# An antibody Fv against a GatB/YqeY domain-containing protein

The target is a GatB/YqeY domain-containing protein from Pogseptimavirus.

Target sequence: MDFQNIRTTGSVYEAIQGAIEQARYTKDKEALSVFQYLVGEVSRQRTVNTSDSAVVPLVRKVQKRLVESVEQGATPEIQLTYLNSFIDAWLPKQATAKELEAMVNKAIEHLGDKANIGSVMKLLKQTNVPFDARFASTLIKEKLA

Starting Fv, numbered sequentially along each chain: VH: EVQLVESGGGLIQPGGSLRLSCVVSGFTISKYEMSWIRQAPGKGLEWVSVIGRFGIISYADSVKGRFTISRDSSQNTLYLQMNSLRAEDTAVYYCARSSPGSFAWGQGTLVTVSS VL: DIQMTQSPSPLSASVGDRVTITCQASQDVDEVLNWYQQKPGKAPKLLIHDADILEAGVPSRFSGSGSGTDFTFTISSLQPEDIATYYCQQGFIYPETFGGGTKVEIK

Here is the predicted structure of the unmutated complex.
């Protein structure tokens, strides 16, 4: 399943629908399973919202669930491969664990004695680089202890 | 407001041709999968053809080689060119936005193929 | 192609009855199954997508369940306005085939 050729219209939700159309045509059950699940999750929202501000966090939440499911042997690894390829093509890049650690170290060094969880997190958010806030909080606590 | 309006149906003799049109409003046609679905009088729904966002086109076996689906994004219009019409093609033809989670139907246009 | 078999057809019931319609796919379609309502002279209306997800504005007396090949559509308490023909459709693989329909009548 090649997601680089899906014609973008600017929204992640529309890209999910394009991936489904291609998977239906090629009869790719594994791609269908993951992308139809995403449409289902969007539809389960109390107020259905297909904007990127709603869909991007939902896709990342599904990615975390799928990582766990694959690690436990409940879901074929190919589904996670498809989802990761889609995310790489269509979602804003998130800082890796190594990149985030470097950002945290730089923020702590800049703040000196004023460094605390709140001040470091504020600097991280000002970078406009997306990151896993829970992981960042844990990392900051460890470094300041 | 999403609207789909079909036109171009009518009475035609076997072997004839018709072109159905479906003008859409409330969305940009090229951003969605679009389908033709038909219903013979007193019968069930039958999928006819689809055109996807990326130009993926598929047809029911009963219409392959005779029907052609297309769209014109500048006019926000879906088409079904129907050639070599047969009596069994007699039906109400529905235009549908058929993308998952975003379904919408027109009201249909009647095609009658009779000598 | 995936064949969709609906039963019963037709179905007669009284107002207030629980109505159950089944749909069987010839191949596994995961949960990708839609239910439509069509009233005489009208276009079909999507009620349920992905087996159990109600469309906005659809009354809660309608529900769906199932996965794989066996699916169920339920009206918990039939109302006079529910007289219609109901269709299932698999959306998993092209062509997205429909069931034969179940006409629900009031006896």
């Amino acid at each position: 399943m090649d997601f680089q050729n899906i014609r973008t219209t600017g929204s992640v939700y529309e890209a999910i629908q394009g991936a489904i159309e291609q998977a239906r045509y090629t009869k790719d059950k594994e791609a269908l399973s993951v992308f139809q699940y995403l449409v289902g999750e969007v539809s389960r929202q109390r107020t259905v919202n297909t904007s990127d501000s709603a869909v991007v966090p939902l896709v990342r939440k599904v990615q975390k669930r799928l990582v766990e499911s694959v690690e436990q042997g409940a879901t074929p690894e190919i589904q996670l491969t498809y989802l990761n390829s889609f995310i790489d093509a269509w979602l804003p890049k998130q800082a890796t664990a190594k990149e985030l650690e470097a950002m945290v170290n730089k923020a702590i060094e800049h703040l000196g004695d004023k460094a605390n969880i709140g001040s470091v997190m504020k600097l991280l958010k000002q970078t406009n680089v997306p990151f896993d806030a829970r992981f960042a909080s844990t990392l900051i606590k460890e470094k300041l202890a | 407001e999403v609207q789909l309006v079909e036109s171009g149906g009518g009475l035609i003799q076997p072997g004839g041709s018709l072109r159905l049109s479906c003008v859409v409003s409330g969305f940009t046609i090229s951003k969605y999968e679009m389908s033709w679905i038909r219903q013979a009088p007193g019968k069930g729904l039958e999928w006819v053809s689809v055109i996807g966002r990326f130009g993926i086109i598929s047809y029911a076996d009963s219409v392959k080689g005779r029907f052609t689906i297309s769209r014109d994004s500048s006019q926000n219009t879906l088409y079904l060119q129907m050639n070599s019409l047969r009596a069994e093609d007699t039906a109400v033809y529905y235009c549908a936005r058929s993308s998952p989670g975003s379904f919408a139907w027109g009201q249909g246009t009647l095609v009658t193929v009779s000598s | 192609d995936i064949q969709m078999t609906q039963s019963p057809s037709p179905l007669s019931a009284s107002v207030g009855d629980r109505v159950t319609i089944t749909c069987q796919a010839s191949q596994d379609v995961d949960e990708v199954l839609n239910w439509y309502q069509q009233k005489p002279g009208k276009a079909p209306k999507l009620l349920i997508h992905d087996a159990d997800i109600l469309e906005a504005g659809v009354p809660s007396r309608f529900s769906g369940s199932g996965s794989g090949t066996d699916f169920t559509f339920t009206i918990s308490s039939l109302q006079p306005e529910d007289i219609a023909t109901y269709y299932c459709q698999q959306g998993f693989i092209y062509p997205e085939t429909f069931g034969g329909g179940t006409k629900v009548e009031i006896k």

All structures and binding effects described here come from computation, not experiment.

## CDR-H1 and the contacts around target Arg24

The first mutant is VH Glu33His, in CDR-H1. The glutamate forms a salt bridge with target Arg24, but also presses against the like charge of target Glu21. Predicted binding is reduced, and the mutant cannot be placed on the target with confidence. Losing the salt bridge probably costs more than easing the repulsion gains.

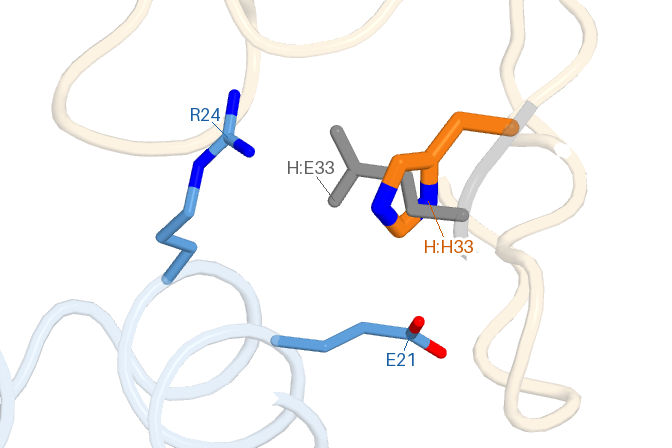
VH Glu33His with target Glu21 and Arg24, the old side chain in gray, the new one in orange and target residues in blue. The close-ups each come from a single predicted structure, whose polar contacts are dashed; a bond that most other predictions lack is treated as absent in the text.

Next come VH Ile56Val and Pro100Val together with VL Ile93Gln and Tyr94Glu. VH Ile56 rests on target Gln22 and Tyr25, while Pro100 lies against target Ile20 and Arg24 and hydrogen-bonds through its backbone to Tyr13 and Gln17. VL Ile93 contacts target Lys27, and Tyr94 covers target Arg24 and Tyr25, with a backbone hydrogen bond to Lys27. This mutant ranks far lower than the start. It has no reliable pose, and no single change can be blamed from this result.

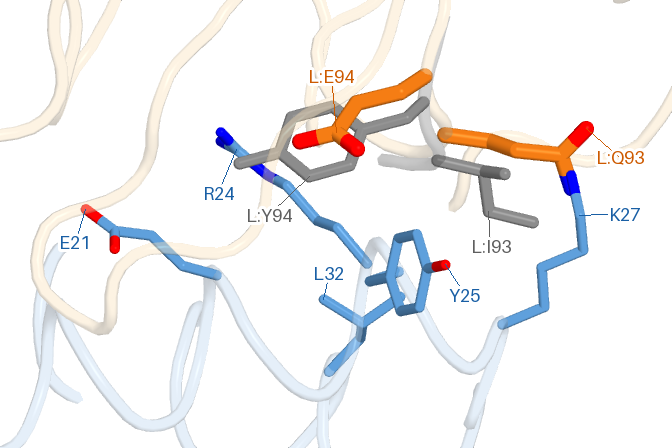
VL Tyr94Glu and Ile93Gln, laid onto the earlier design's pose, with target Glu21, Arg24, Tyr25, Lys27 and Leu32.

VH Glu33Tyr puts an aromatic ring in place of the acid beside target Glu21 and Arg24. It is predicted to be severely damaging, and the binding mode becomes uncertain. Like histidine, tyrosine lacks the negative charge to pair with Arg24, and its larger ring may also crowd the site.

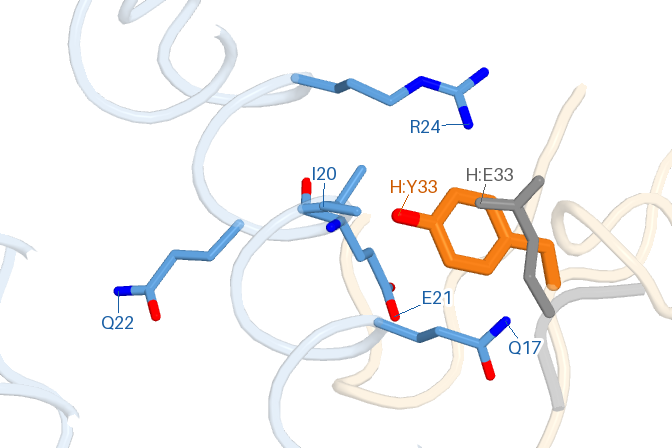
VH Glu33Tyr with target Gln17, Ile20, Glu21, Gln22 and Arg24.

## CDR-H2 and CDR-L2

VH Phe54Trp enlarges a CDR-H2 ring that sits against target Ile6, Arg7 and Gly18. Predicted binding is essentially unchanged, so phenylalanine stays. The tryptophan lies along target Gln17, Gly18 and Glu21, with a backbone hydrogen bond to Glu21, and elsewhere VL Asp1 gains a salt bridge to target Lys27. The larger ring seems to trade one patch of contact for a comparable one.

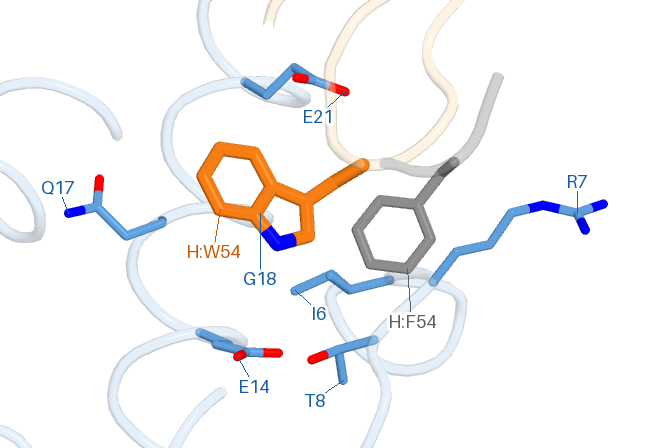
VH Phe54Trp with target Ile6, Arg7, Thr8, Glu14, Gln17, Gly18 and Glu21.

Further along the loop, VH Ile57Val shortens a residue that only grazes target Tyr25. Computed binding goes down, and no dependable pose emerges. So faint a contact does not explain the loss; the isoleucine may help support the loop.

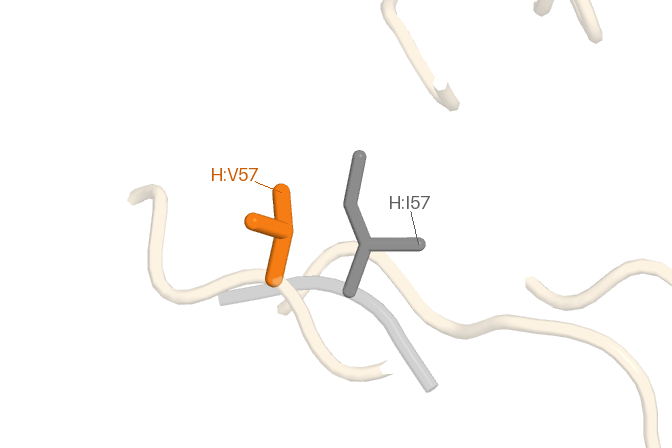
VH Ile57Val, with no target residue close enough to be drawn.

In CDR-L2, VL Asp50Gly removes a side chain in marginal contact with target Gln36, Val39 and Gly40. The change is predicted to weaken binding and leaves the Fv's placement unresolved. Again the contacts say little, though glycine could make the loop too flexible.

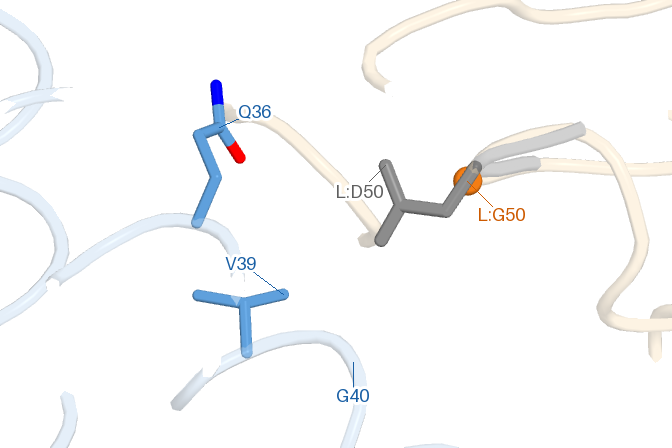
VL Asp50Gly, laid onto the earlier design's pose, with target Gln36, Val39 and Gly40.

## CDR-L3 and the VH loops

VL Tyr94Glu now appears alone, replacing the CDR-L3 residue that covers target Arg24 and Tyr25 and bonds through its backbone to Lys27. Computed binding falls sharply, with no convincing pose. An acid near an arginine looks attractive, but glutamate presumably cannot replace the ring's broad packing surface. This change could by itself account for the second mutant's result.

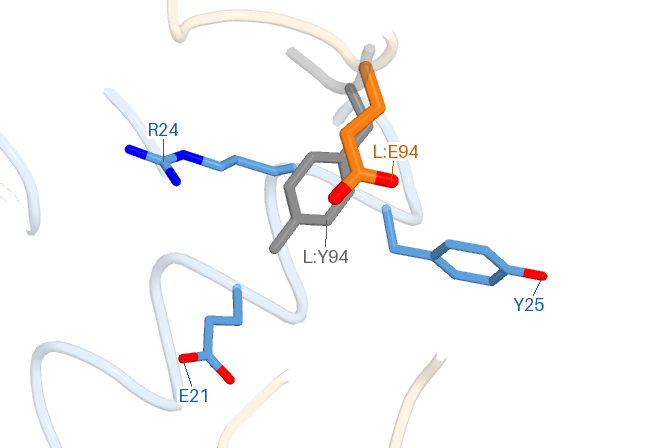
VL Tyr94Glu, laid onto the earlier design's pose, with target Glu21, Arg24 and Tyr25.

The next mutant combines VH Arg53Lys and Phe54Ile with VL Asp50Ser and Ile93Ala. VH Arg53 contacts target Glu14 and Glu21, hydrogen-bonding to each, and Phe54 meets target Ile6, Arg7 and Gly18. VL Asp50 skims the target around Gln36, and Ile93 leans on target Lys27. The combination is predicted to weaken binding greatly, and its pose is uncertain. Reduced hydrophobic surface at VH 54 and VL 93 is a plausible cause, but the changes cannot be separated.

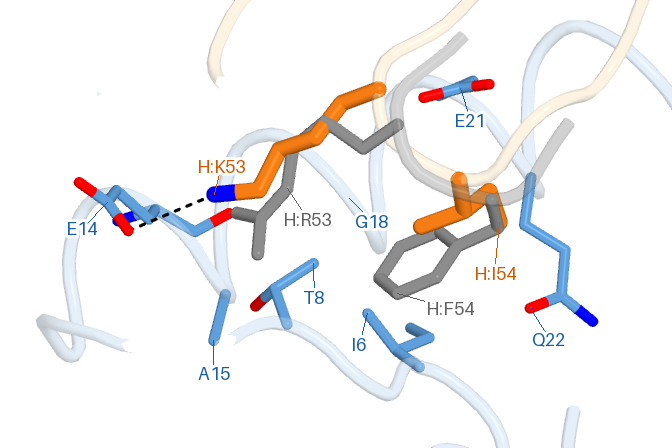
VH Arg53Lys and Phe54Ile with target Ile6, Thr8, Glu14, Ala15, Gly18, Glu21 and Gln22.

Back in CDR-H1, VH Tyr32Arg replaces a ring that just brushes target Glu21. Predicted binding is improved, and this becomes the best design so far. The arginine makes no persistent target contact, although VH Phe54 now reaches target Thr8. Direct contacts hardly explain the gain; a positive charge may suit the acidic surface around target Glu14 and Glu21 from a distance.

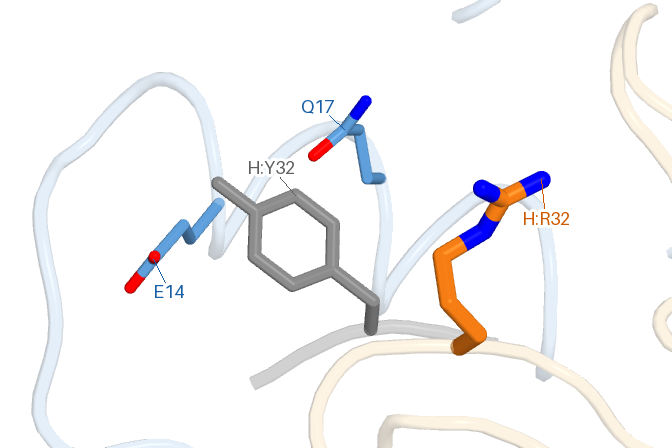
VH Tyr32Arg with target Glu14 and Gln17.

On that background comes VL Tyr94Arg. Here the tyrosine lies against target Arg24 and Tyr25, hydrogen-bonds to Arg24, including backbone to backbone, and keeps its backbone bond to Lys27. The mutant ranks far below the best design so far and has no trustworthy pose. Both charges have now fared badly here, which suggests that the aromatic ring is what matters.

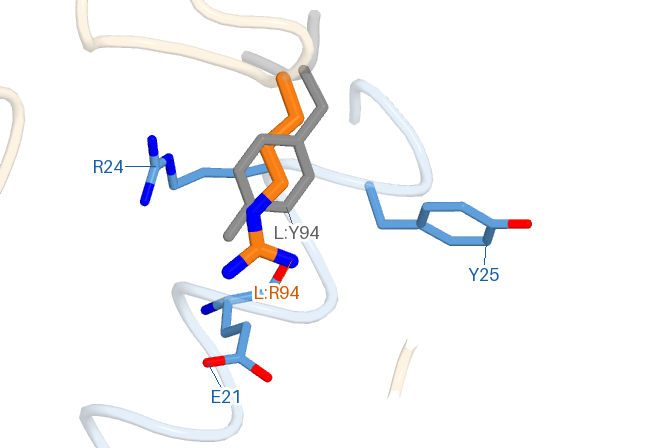
VL Tyr94Arg, laid onto the earlier design's pose, with target Glu21, Arg24 and Tyr25.

VH Ile56Val, this time alone, trims a residue that touches target Glu21, Gln22 and Tyr25 and makes a backbone hydrogen bond to Glu21. It is predicted to be advantageous and is carried forward with VH Arg32. Valine keeps the hydrogen bond and the packing against Glu21 and Tyr25, giving up only Gln22. The shorter branched side chain may sit more comfortably against this helix, a benefit that the second mutant's other changes could have masked.

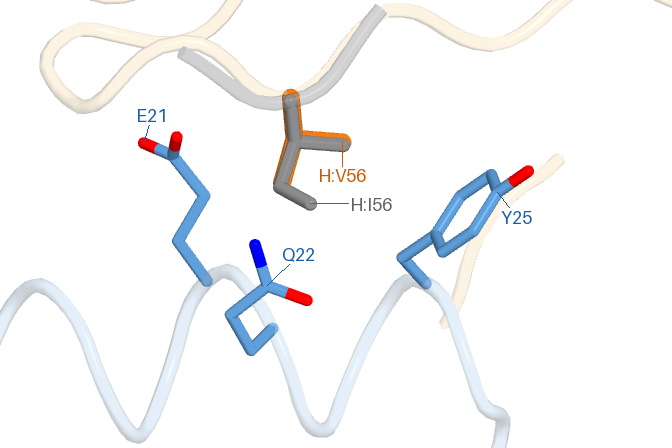
VH Ile56Val with target Glu21, Gln22 and Tyr25.

## CDR-H2, CDR-L1 and CDR-L3

VH Arg53Asn is then combined with VL Asp30Glu, Phe92Ile and Tyr94Phe. VH Arg53 now has a salt bridge to target Glu14 and a backbone bond to Glu21. VL Asp30 grazes target Gln36, Phe92 rests on target Lys29 and Leu32, and Tyr94 grips the target at Arg24, Tyr25 and Lys27. Computed binding goes down, and the changes are dropped.

The pose shifts. VH Asn53 keeps only the backbone bond, VL Glu30 and Ile92 have no lasting contacts, and VL Phe94 retains just target Tyr25. VH Glu33 and Val50 gain contact with Tyr25, but VH Phe54 leaves target Glu14, and the backbone bonds from VH Gly55 to target Glu21 and VL Gly91 to target Arg24 disappear. The loss probably reflects this general loosening and cannot be assigned to one change.

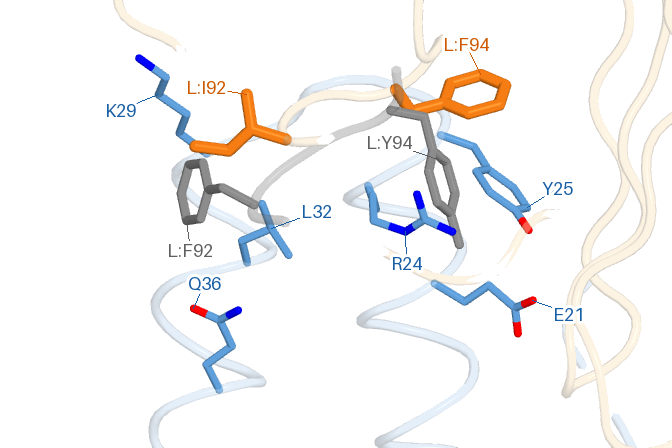
VL Tyr94Phe and Phe92Ile with target Glu21, Arg24, Tyr25, Lys29, Leu32 and Gln36.

VH Gly52Ser adds a side chain where CDR-H2 passes lightly over target Glu21. Predicted binding is greatly reduced, and no clear pose remains. There may be no room even for serine, or the loop may need a backbone conformation that favors glycine.

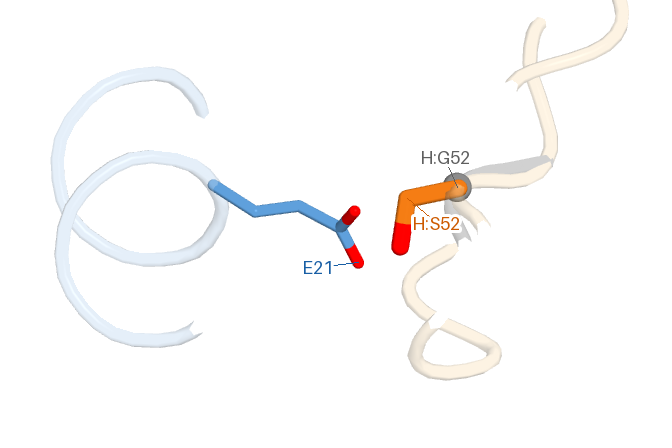
VH Gly52Ser, laid onto the earlier design's pose, with target Glu21.

Another mutant joins VH Arg53Lys and Ser99Gln to VL Val32Gln and Phe92Trp. VH Arg53 bonds to target Glu14 and Glu21, and Ser99 just reaches target Arg24. VL Val32 has no stable contact in the current model, while Phe92 covers target Lys29 and Leu32. The set is predicted to be tolerated, with no clear gain, and is not kept. VH Lys53 preserves arginine's bonds, and Gln99 stays marginal. VL Gln32 brushes target Gln36, and Trp92 exchanges Lys29 for Gln36 while keeping Leu32. These look like roughly even trades.

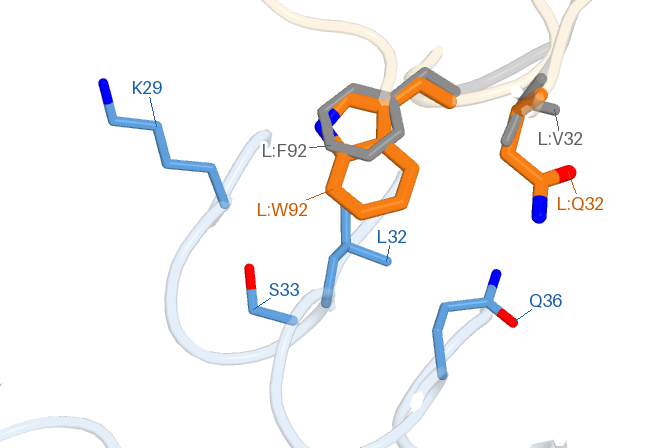
VL Phe92Trp and Val32Gln with target Lys29, Leu32, Ser33 and Gln36.

VH Arg53Lys also appears alongside VH Ser58Ala, VL Val32Tyr and VL Phe92Tyr. Beforehand, VH Arg53 bonds to target Glu14 and Glu21, Ser58 touches target Tyr25, VL Val32 lacks a regular partner, and Phe92 lies on target Lys29 and Leu32. This mutant ranks higher, and all its changes are kept.

VH Lys53 holds the backbone bond to Glu21 but lacks the Glu14 salt bridge, and Ala58 still touches Tyr25. VL Tyr32 settles against target Gln36, Tyr92 keeps the old packing and adds a backbone bond to target Arg24, and VL Gln27 gains a hydrogen bond to target Lys29. Fuller contact from VL is a likely explanation, though no change is isolated.

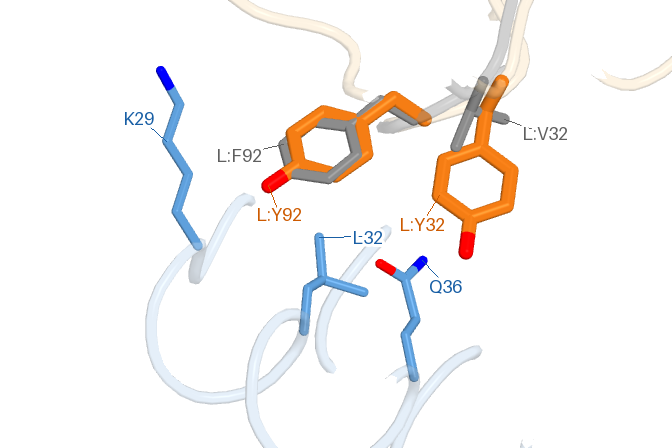
VL Phe92Tyr and Val32Tyr with target Lys29, Leu32 and Gln36.

## The whole interface

That mutant is the best overall, carrying VH Tyr32Arg, Arg53Lys, Ile56Val and Ser58Ala with VL Val32Tyr and Phe92Tyr. It ranks far higher than the start, and its predicted interface is moderately confident.

Final design: VH: EVQLVESGGGLIQPGGSLRLSCVVSGFTISKREMSWIRQAPGKGLEWVSVIGKFGVIAYADSVKGRFTISRDSSQNTLYLQMNSLRAEDTAVYYCARSSPGSFAWGQGTLVTVSS VL: DIQMTQSPSPLSASVGDRVTITCQASQDVDEYLNWYQQKPGKAPKLLIHDADILEAGVPSRFSGSGSGTDFTFTISSLQPEDIATYYCQQGYIYPETFGGGTKVEIK

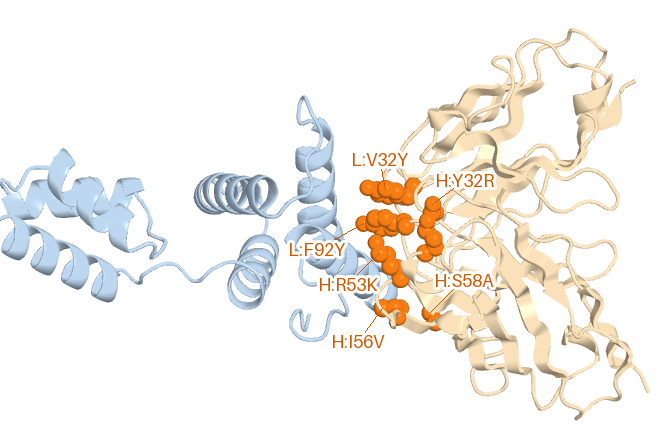
The final complex, with the target in pale blue, the binder in pale orange and side chains that differ from the start as orange spheres.

The predictions favor a binder built around target Glu21, Arg24 and Tyr25. Arg24 is met by acids at VH 33 and VL 96 and by the CDR-L3 backbone, with tyrosine at VL 94 covering both Arg24 and Tyr25. Glu21 takes backbone hydrogen bonds from VH 53 to 56. That loop does best with glycine at 52, a basic residue at 53, an aromatic at 54, valine at 56 and isoleucine at 57.

Toward the edges, the predictions favor arginine at VH 32. Tyrosines at VL 32 and 92, against target Gln36, Lys29 and Leu32, are supported only as part of a combination. The changes to avoid are a charge at VL 94, a ring in place of VH Glu33, a side chain at VH 52, and glycine at VL 50.